Engineer: Which surface of the protein component of ribonuclease P, the enzyme that trims precursor tRNAs, does this nanobody cover? These are the two chains.
Target sequence: MKFRAIRENHLYQKAYAKGKRAVMPSVAVYLLPDYAAKRLAKAHPAKQTVNRIGLTVSKKLGGAVVRSRTRRILREGLRTLMKERPMKTGFLIVIAARAAALPKKSTEIRRELEVAFEKLGMFK
Starting nanobody, our first baseline: QVQLQESGGGLVAAGGSLRLSCAASGNTSSIDDMGWYRQAPGKERELVASITKSGKPDYADSVKGRFTISRDNAKNTVYLAMASLKPEDTAVYYCAARVYFGPSGGYNYDIEIEYWGQGTQVTVSS

Backbone model:
């Protein structure tokens, strides 16, 4: 499953402000339809739509090494989940680490993400 | 937007030294952290070293004492001085810059935007 990074501040802001939210012990997930992807799909129906993903780990949670590890387990948890369970495309998805994520393994993060995406109706 | 360009990679004998550079352009005043990651074949990309805008470094355990990160804010450039190189240091080295926006408008979470360079190959021969 392919996805792209969210690279713009205002898209994060829209997801936080207008997105559906699922808060888990270790992660918070925000989901918003990607308006640009929907326009592209209408104009070019044969093109594959993707999800755009924002991962964030607050500077308050630790130094660069701690935050880098945390981003890695979030990404790996998401990657393995998406590989196993097909998801809807054309969405902005923001995944924010919470303090409880720090000692976790990617398999624990994957389980929380699975529950979050089930609540958000994101599985096909 | 921020663009990053790495330079200084190459082939070096074990025990040797190499210095990587990464120049940032675009909206550079917004950059908070800069750093270096590496990815060896078949392995995950891992943090090597990071440095804050104020110059505070942080290193992966595997490189402590051998690598030094430094930053010239006037040139928007970050450097990685690598000494006592080992074959295990062989990887593509990526420059990264991060822009953080603190919580505003009542939201509890930061906004984090990552920028990456194209990578530069470092090969350490035994």
């Amino acid at each position: 499953m392919k996805f792209r990074a969210i690279r713009e501040n205002h898209l994060y802001q829209k997801a936080y402000a207008k997105g559906k939210r699922a808060v888990m012990p270790s992660v918070a997930v925000y989901l918003l339809p990607d308006y640009a992807a929907k326009r592209l799909a209408k104009a070019h129906p044969a093109k594959q739509t993707v999800n755009r993903i924002g991962l964030t780990v607050s500077k308050k949670l630790g130094g660069a090494v701690v935050r880098s590890r945390t981003r890695r387990i979030l990404r790996e948890g998401l990657r393995t989940l998406m590989k196993e369970r097909p998801m809807k495309t054309g969405f902005l998805i923001v995944i924010a680490a919470r303090a409880a994520a720090l000692p976790k393994k990617s398999t624990e993060i994957r389980r929380e993400l699975e529950v979050a995406f089930e609540k958000l109706g994101m599985f096909k | 937007q921020v663009q990053l360009q790495e330079s200084g990679g190459g082939l070096v004998a074990a025990g040797g030294s190499l210095r990587l550079s990464c120049a940032a352009s675009g909206n550079t005043s917004s950059i908070d952290d800069m750093g270096w990651y590496r990815q060896a074949p078949g392995k995950e990309r891992e943090l090597v070293a990071s440095i804050t805008k104020s110059g505070k470094p942080d290193y992966a355990d595997s490189v402590k004492g051998r690598f030094t990160i430094s930053r010239d804010n006037a040139k928007n450039t970050v450097y990685l001085a690598m000494a006592s190189l080992k074959p295990e240091d062989t990887a593509v080295y990526y420059c990264a810059a991060r822009v953080y926006f603190g919580p505003s408008g009542g939201y509890n979470y930061d906004i984090e935007i990552e920028y990456w360079g194209q990578g530069t190959q470092v090969t350490v021969s035994s």

Analyst: It covers a strongly basic surface. Helical residues N9, Y12, Q13 and Y16 form one part of it, and K59, A64, V65, R67, S68, R71, R72 and R75 form another, with strand residues L55 and T56 and loop residues R7, V57 and S58 alongside. The binder brings acids to the bases: its D32 pairs with the target's K59, D33 with R67, E44 with R72 and E112 with R71. Its long CDR3 loop adds Y100, F101, Y107, Y109, I111 and I113, which lie mostly against the helical residues. Numbers simply count along each chain, not by an antibody scheme. Every structure and binding effect we discuss is computed; nothing here has been measured.

Engineer: Trial 1 makes two changes in CDR3, I111L and Y115Q. Good or bad for binding?

Analyst: Bad, by a wide margin, in the predictions, so the baseline stays. In the baseline, I111 sits against the target's N9, Y12, Q13 and Y16, while Y115 only grazes R7. The model doesn't settle on a reliable placement for the changed binder, so there are no new contacts to compare. The two changes came together, and this trial can't say which one does the damage.

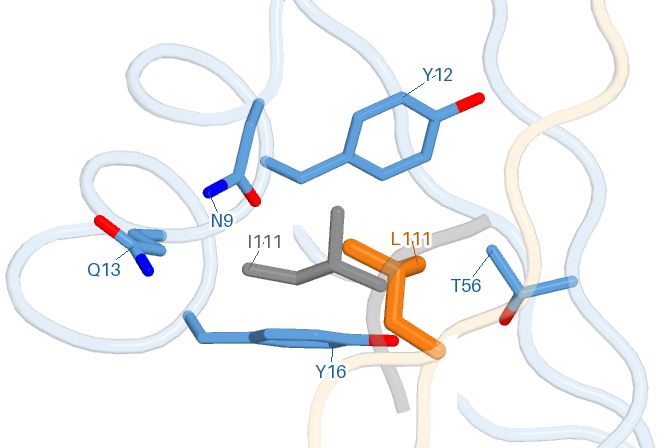
Close-up of I111L, with the old side chain gray, the new one orange and the target's N9, Y12, Q13, Y16 and T56 blue. Each close-up shows one of several predicted models, with close polar atoms joined by dashes; some don't hold up in repeat predictions, and the text doesn't count them.

Engineer: Trial 2 is Y115E alone, which puts an acid near the target's R7. Is it likely to strengthen binding?

Analyst: No, it is predicted to weaken it, so the baseline is unchanged. E115 does form a salt bridge with R7, where Y115 had only a slight touch. Elsewhere, though, the binder's Y100 loses its hydrogen bond to the target's R71, and E112 no longer rests against R71. Perhaps the new charge pair doesn't repay those losses.

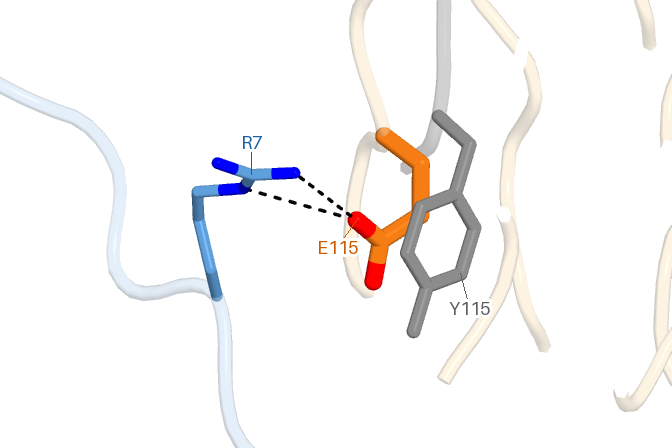
Close-up of Y115E beside the target's R7.

Engineer: Trial 3 is Y100K, also in CDR3. Real talk, is it bad news for binding?

Analyst: Yes, predicted binding suffers badly, and the baseline stands. Y100 lies against the target's K59 and hydrogen-bonds to R67 and R71. The model finds no dependable placement for the lysine version. The likely problem is charge: lysine would bring a positive group to a spot already lined with three of them.

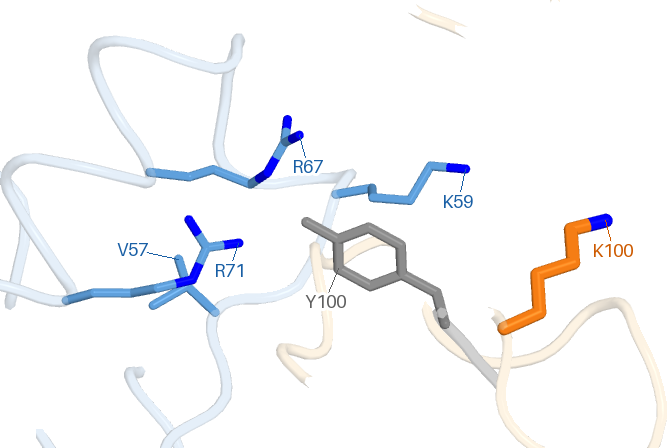
Close-up of Y100K, laid onto the earlier design's pose, with the target's V57, K59, R67 and R71.

Engineer: Trial 4 is N108R, further along CDR3. Should it be considered a gain-of-binding variant?

Analyst: No, predicted binding is about the same, and the change isn't carried forward. Neither N108 nor R108 holds a steady contact with the target. That probably explains why even a large, charged side chain makes so little difference here.

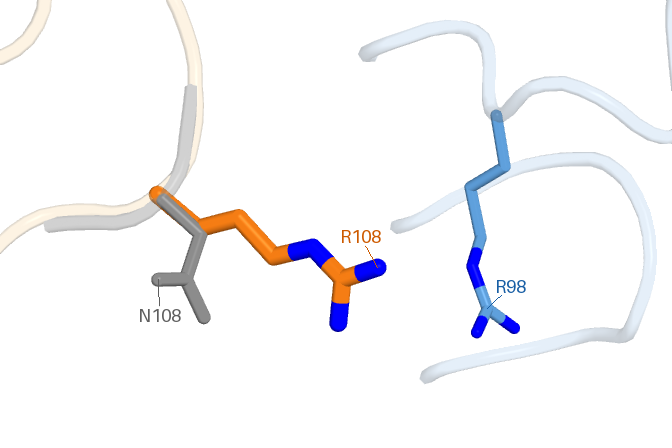
Close-up of N108R, with the target's own R98 drawn.

Engineer: Trial 5 is R98H, near the start of CDR3. Does it make this binder a better binder?

Analyst: No, it is predicted to be no clearly different, so the baseline keeps R98. The binder's R98 lies against the target's R71 despite their like charges, and H98 makes only slight contact there. The binder's Y37 gains a hydrogen bond to R71, while Y100 loses its own to R71 and D32 loses its salt bridge with K59. Easing the charge clash may roughly offset the lost contacts.

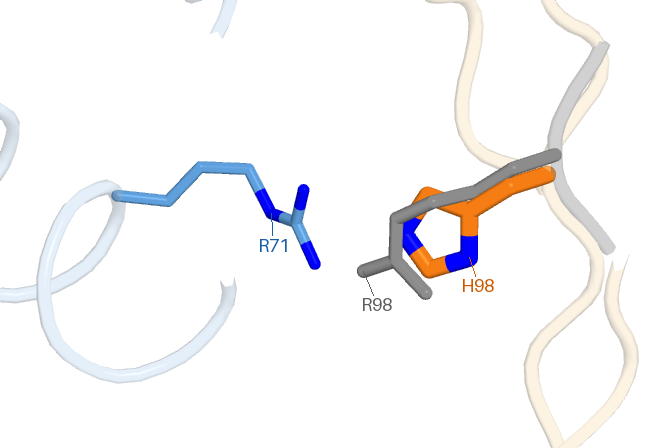
Close-up of R98H beside the target's R71.

Engineer: Trial 6 is S50N, in CDR2. Good or bad for binding?

Analyst: Good, as predicted: a plain improvement, so N50 is carried forward into a new baseline. S50 just meets the target's A64, whereas N50 rests firmly against it. The gain comes even though D32 loses its salt bridge with K59. The larger asparagine probably helps by covering more of A64.

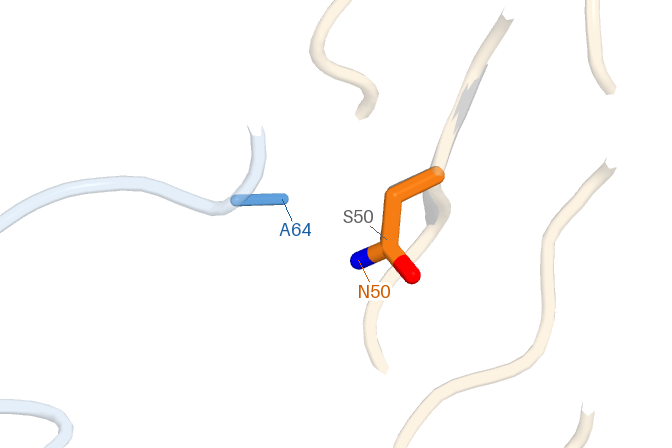
Close-up of S50N beside the target's A64.

Engineer: Trial 7 is Y107E, in CDR3, built on that N50 baseline. Is it likely to strengthen binding?

Analyst: No, it probably weakens it, according to the predictions, and Y107 stays. In the current baseline, Y107 lies against the target's R21. E107 replaces that with a salt bridge to the same arginine, and the binder's D58 loses its contact with V65. The contacts don't clearly explain the drop, but a new salt bridge is evidently no guarantee of a gain.

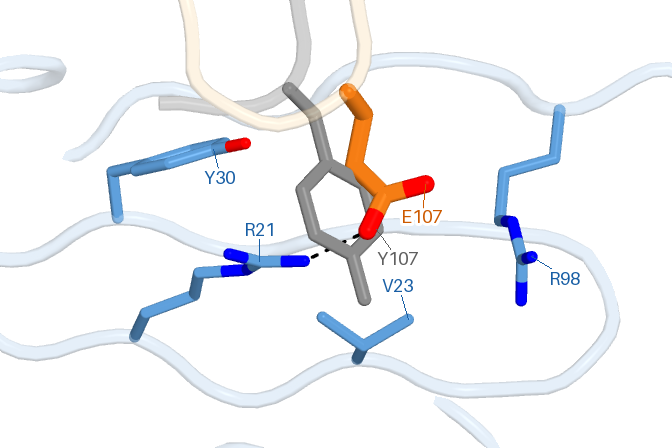
Close-up of Y107E, with the target's R21, V23, Y30 and R98.

Engineer: Trial 8 is F101Y, which adds a hydroxyl to a CDR3 aromatic. Real talk, is it bad news for binding?

Analyst: No, it's neutral news: predicted binding hardly moves, and the baseline keeps F101. Both side chains lie against the target's N9. Y107 picks up a contact with Q13, while D110 loses a hydrogen bond to the backbone of K59. Since the aromatic ring is kept, a similar result is unsurprising.

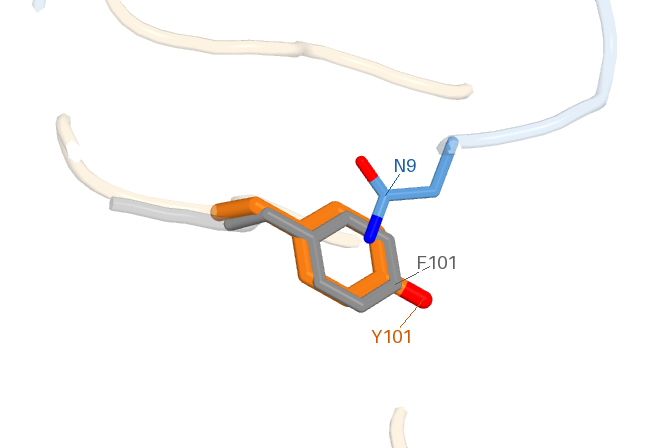
Close-up of F101Y beside the target's N9.

Engineer: Trial 9 is E112L, which swaps a CDR3 acid for a greasy side chain. Should it be considered a gain-of-binding variant?

Analyst: No, it is predicted to lose binding heavily, so E112 stays. The E112 side chain forms a salt bridge with the target's R71 and a hydrogen bond to the backbone of V57. L112 loses both, though it still touches T56 and R71, and its backbone still hydrogen-bonds to Y12. D32 regains its salt bridge with K59, but L47 and D58 lose contacts at A64. Losing the negative charge opposite R71 is the likeliest cause.

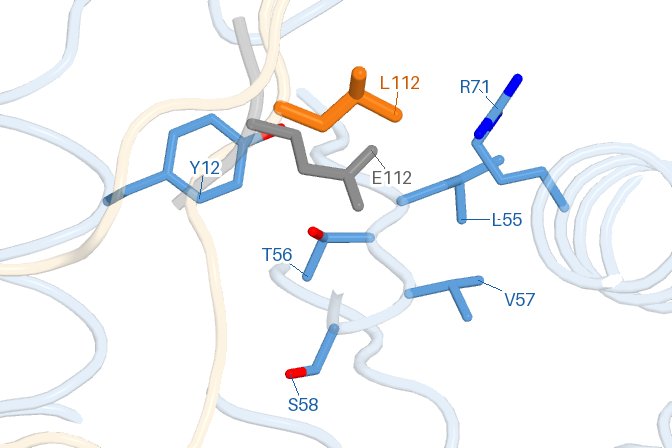
Close-up of E112L, with the target's Y12, L55, T56, V57, S58 and R71.

Engineer: Trial 10 is Y115M, back at the CDR3 position near the target's R7. Does it make this binder a better binder?

Analyst: No, a much worse one in the predictions, so Y115 remains in the baseline. Y115 makes only a light contact with R7, and the methionine version gets no reliable placement to compare. So small a contact doesn't explain so large a loss. The position seems to matter more than its contacts suggest.

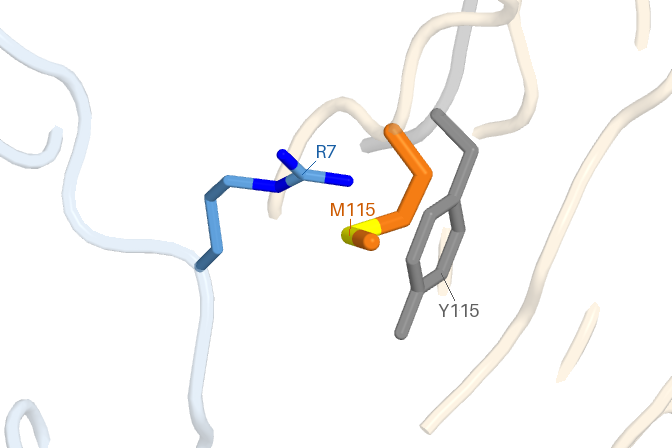
Close-up of Y115M beside the target's R7.

Engineer: Trial 11 is D58E, in CDR2, which keeps the acid but lengthens it. Good or bad for binding?

Analyst: Good: predicted binding plainly improves, and E58 joins N50 in the new baseline. D58 hydrogen-bonds to the backbone of the target's A64 and V65 and rests against V65. E58 keeps both hydrogen bonds and lies against G63, A64 and V65. The longer side chain probably helps by reaching more of this stretch.

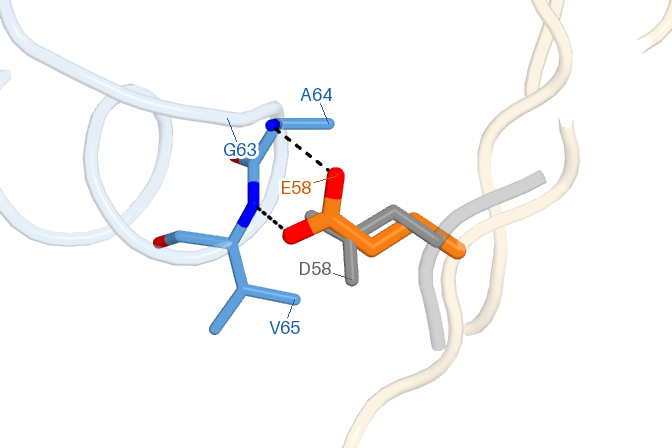
Close-up of D58E, with the target's G63, A64 and V65.

Engineer: Trial 12 pairs D33K in CDR1 with Y109A in CDR3. Is the pair likely to strengthen binding?

Analyst: No, it is predicted to weaken it greatly, and neither change is kept. D33 forms a salt bridge with the target's R67, and Y109 lies against Y16, A28, Y30 and A96. The changed binder has no trustworthy modelled placement. Swapping an acid for a base opposite R67 should be unfavorable, but the trial doesn't separate that from the loss of the tyrosine.

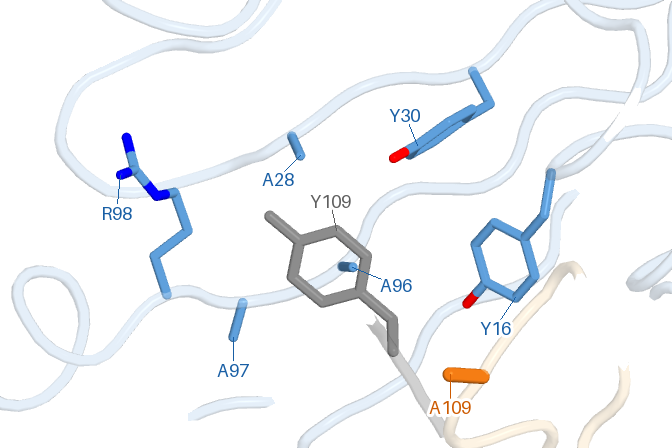
Close-up of Y109A, laid onto the earlier design's pose, with the target's Y16, A28, Y30, A96, A97 and R98.

Engineer: Trial 13 is Y109R, with D33 left alone. Real talk, is it bad news for binding?

Analyst: No, it's neutral news: predicted binding is about level, and the baseline keeps Y109. R109 still touches the target's Y16 and adds a hydrogen bond to its backbone, but gives up A28, Y30 and A96 and sits near the like-charged R21. D32 also regains its salt bridge with K59. These gains and losses may roughly cancel.

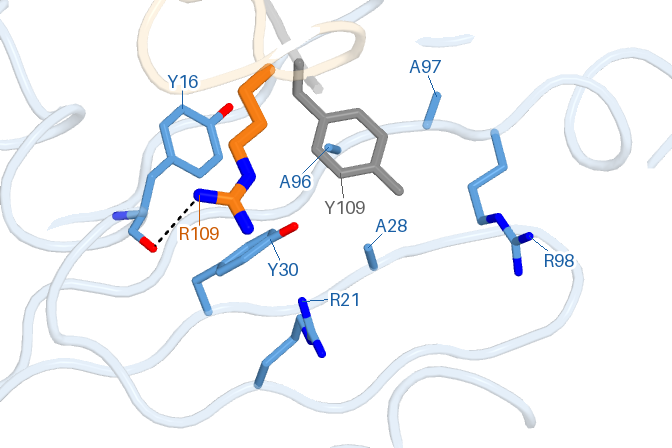
Close-up of Y109R, with the target's Y16, R21, A28, Y30, A96, A97 and R98.

Engineer: Trial 14 combines R98M and I111A, both in CDR3. Should the pair be considered a gain-of-binding variant?

Analyst: Yes, it is predicted to gain binding plainly, and both changes are carried forward. M98 only skims the target's R71, without R98's like charge. A111 keeps contact with Y12 but not with N9 or Y16. Meanwhile Y109 shifts its contacts, leaving A28 and Y30 for N9 and Q13, with a hydrogen bond to N9. The smaller alanine may make room for that, but the trial can't divide the credit between the two changes.

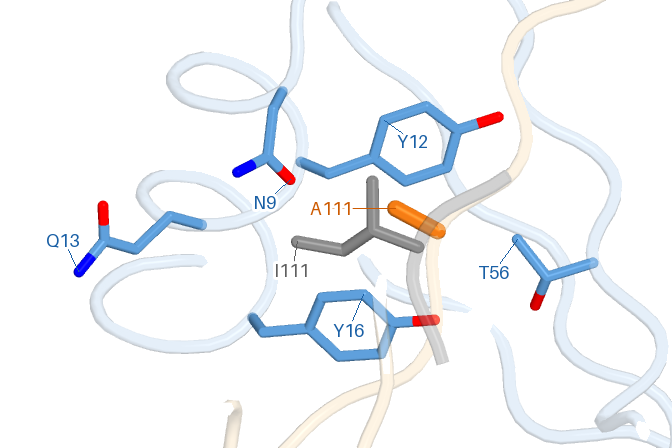
Close-up of I111A, with the target's N9, Y12, Q13, Y16 and T56.

Engineer: Trial 15 takes E58 back to D, E58D, and adds Y100K. Does that make this binder a better binder?

Analyst: No, a far worse one by prediction, so E58 and Y100 both stay. E58 covers G63, A64 and V65 and hydrogen-bonds to the backbone of the last two, while Y100 lies against K59 and hydrogen-bonds to R67. The model can't place the changed binder reliably. Y100K also fell far when tried alone, so the added positive charge is a likely contributor, though the share due to E58D is unknown.

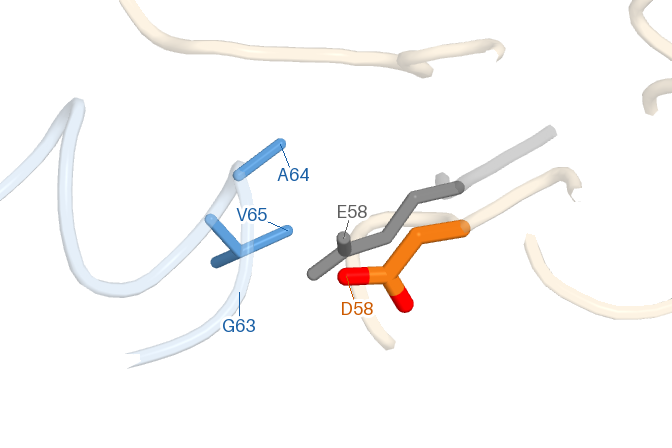
Close-up of E58D, with the target's G63, A64 and V65.

Engineer: That was the last trial. Which design comes out best?

Analyst: The baseline left by trial 14, which differs from the start by S50N, D58E, R98M and I111A. It is predicted to bind far better than the starting design, and its modelled interface is a confident one.
Final design: QVQLQESGGGLVAAGGSLRLSCAASGNTSSIDDMGWYRQAPGKERELVANITKSGKPEYADSVKGRFTISRDNAKNTVYLAMASLKPEDTAVYYCAAMVYFGPSGGYNYDAEIEYWGQGTQVTVSS

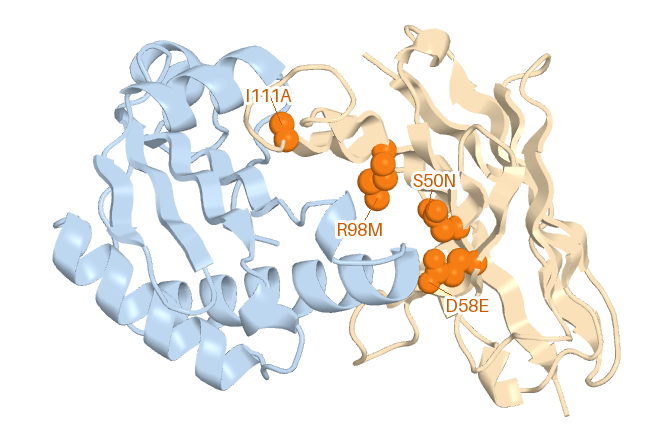
The whole final complex, target pale blue and binder pale orange, with the side chains that differ from the start as orange spheres.

Engineer: So what does this target want from a binder?

Analyst: The predictions favor acids facing its arginines. E112 is the best-supported case, pairing with R71, since leucine there costs a lot. D33 pairs with R67, though it was only tested alongside another change. E114 pairs with R71 and R75 in the final model but was never varied.

At position 100, keep the tyrosine beside K59 and R67 and avoid lysine. In CDR2, choose side chains that cover the stretch from G63 to V65: asparagine at 50 over serine, and glutamate at 58 over aspartate.

Around N9 and Y12, an aromatic at 101 serves well, with or without a hydroxyl. Alanine at 111 is acceptable alongside M98, where Y109 reaches N9 and Q13. Position 98 doesn't seem to need a positive charge. Keep tyrosine at 115, because every replacement tried there is predicted to do worse, one of them only as part of a pair. Position 108 looks free to vary.

Finally, don't count on a new salt bridge by itself: glutamate at 107 and at 115 each gains one, and each is still predicted to weaken binding.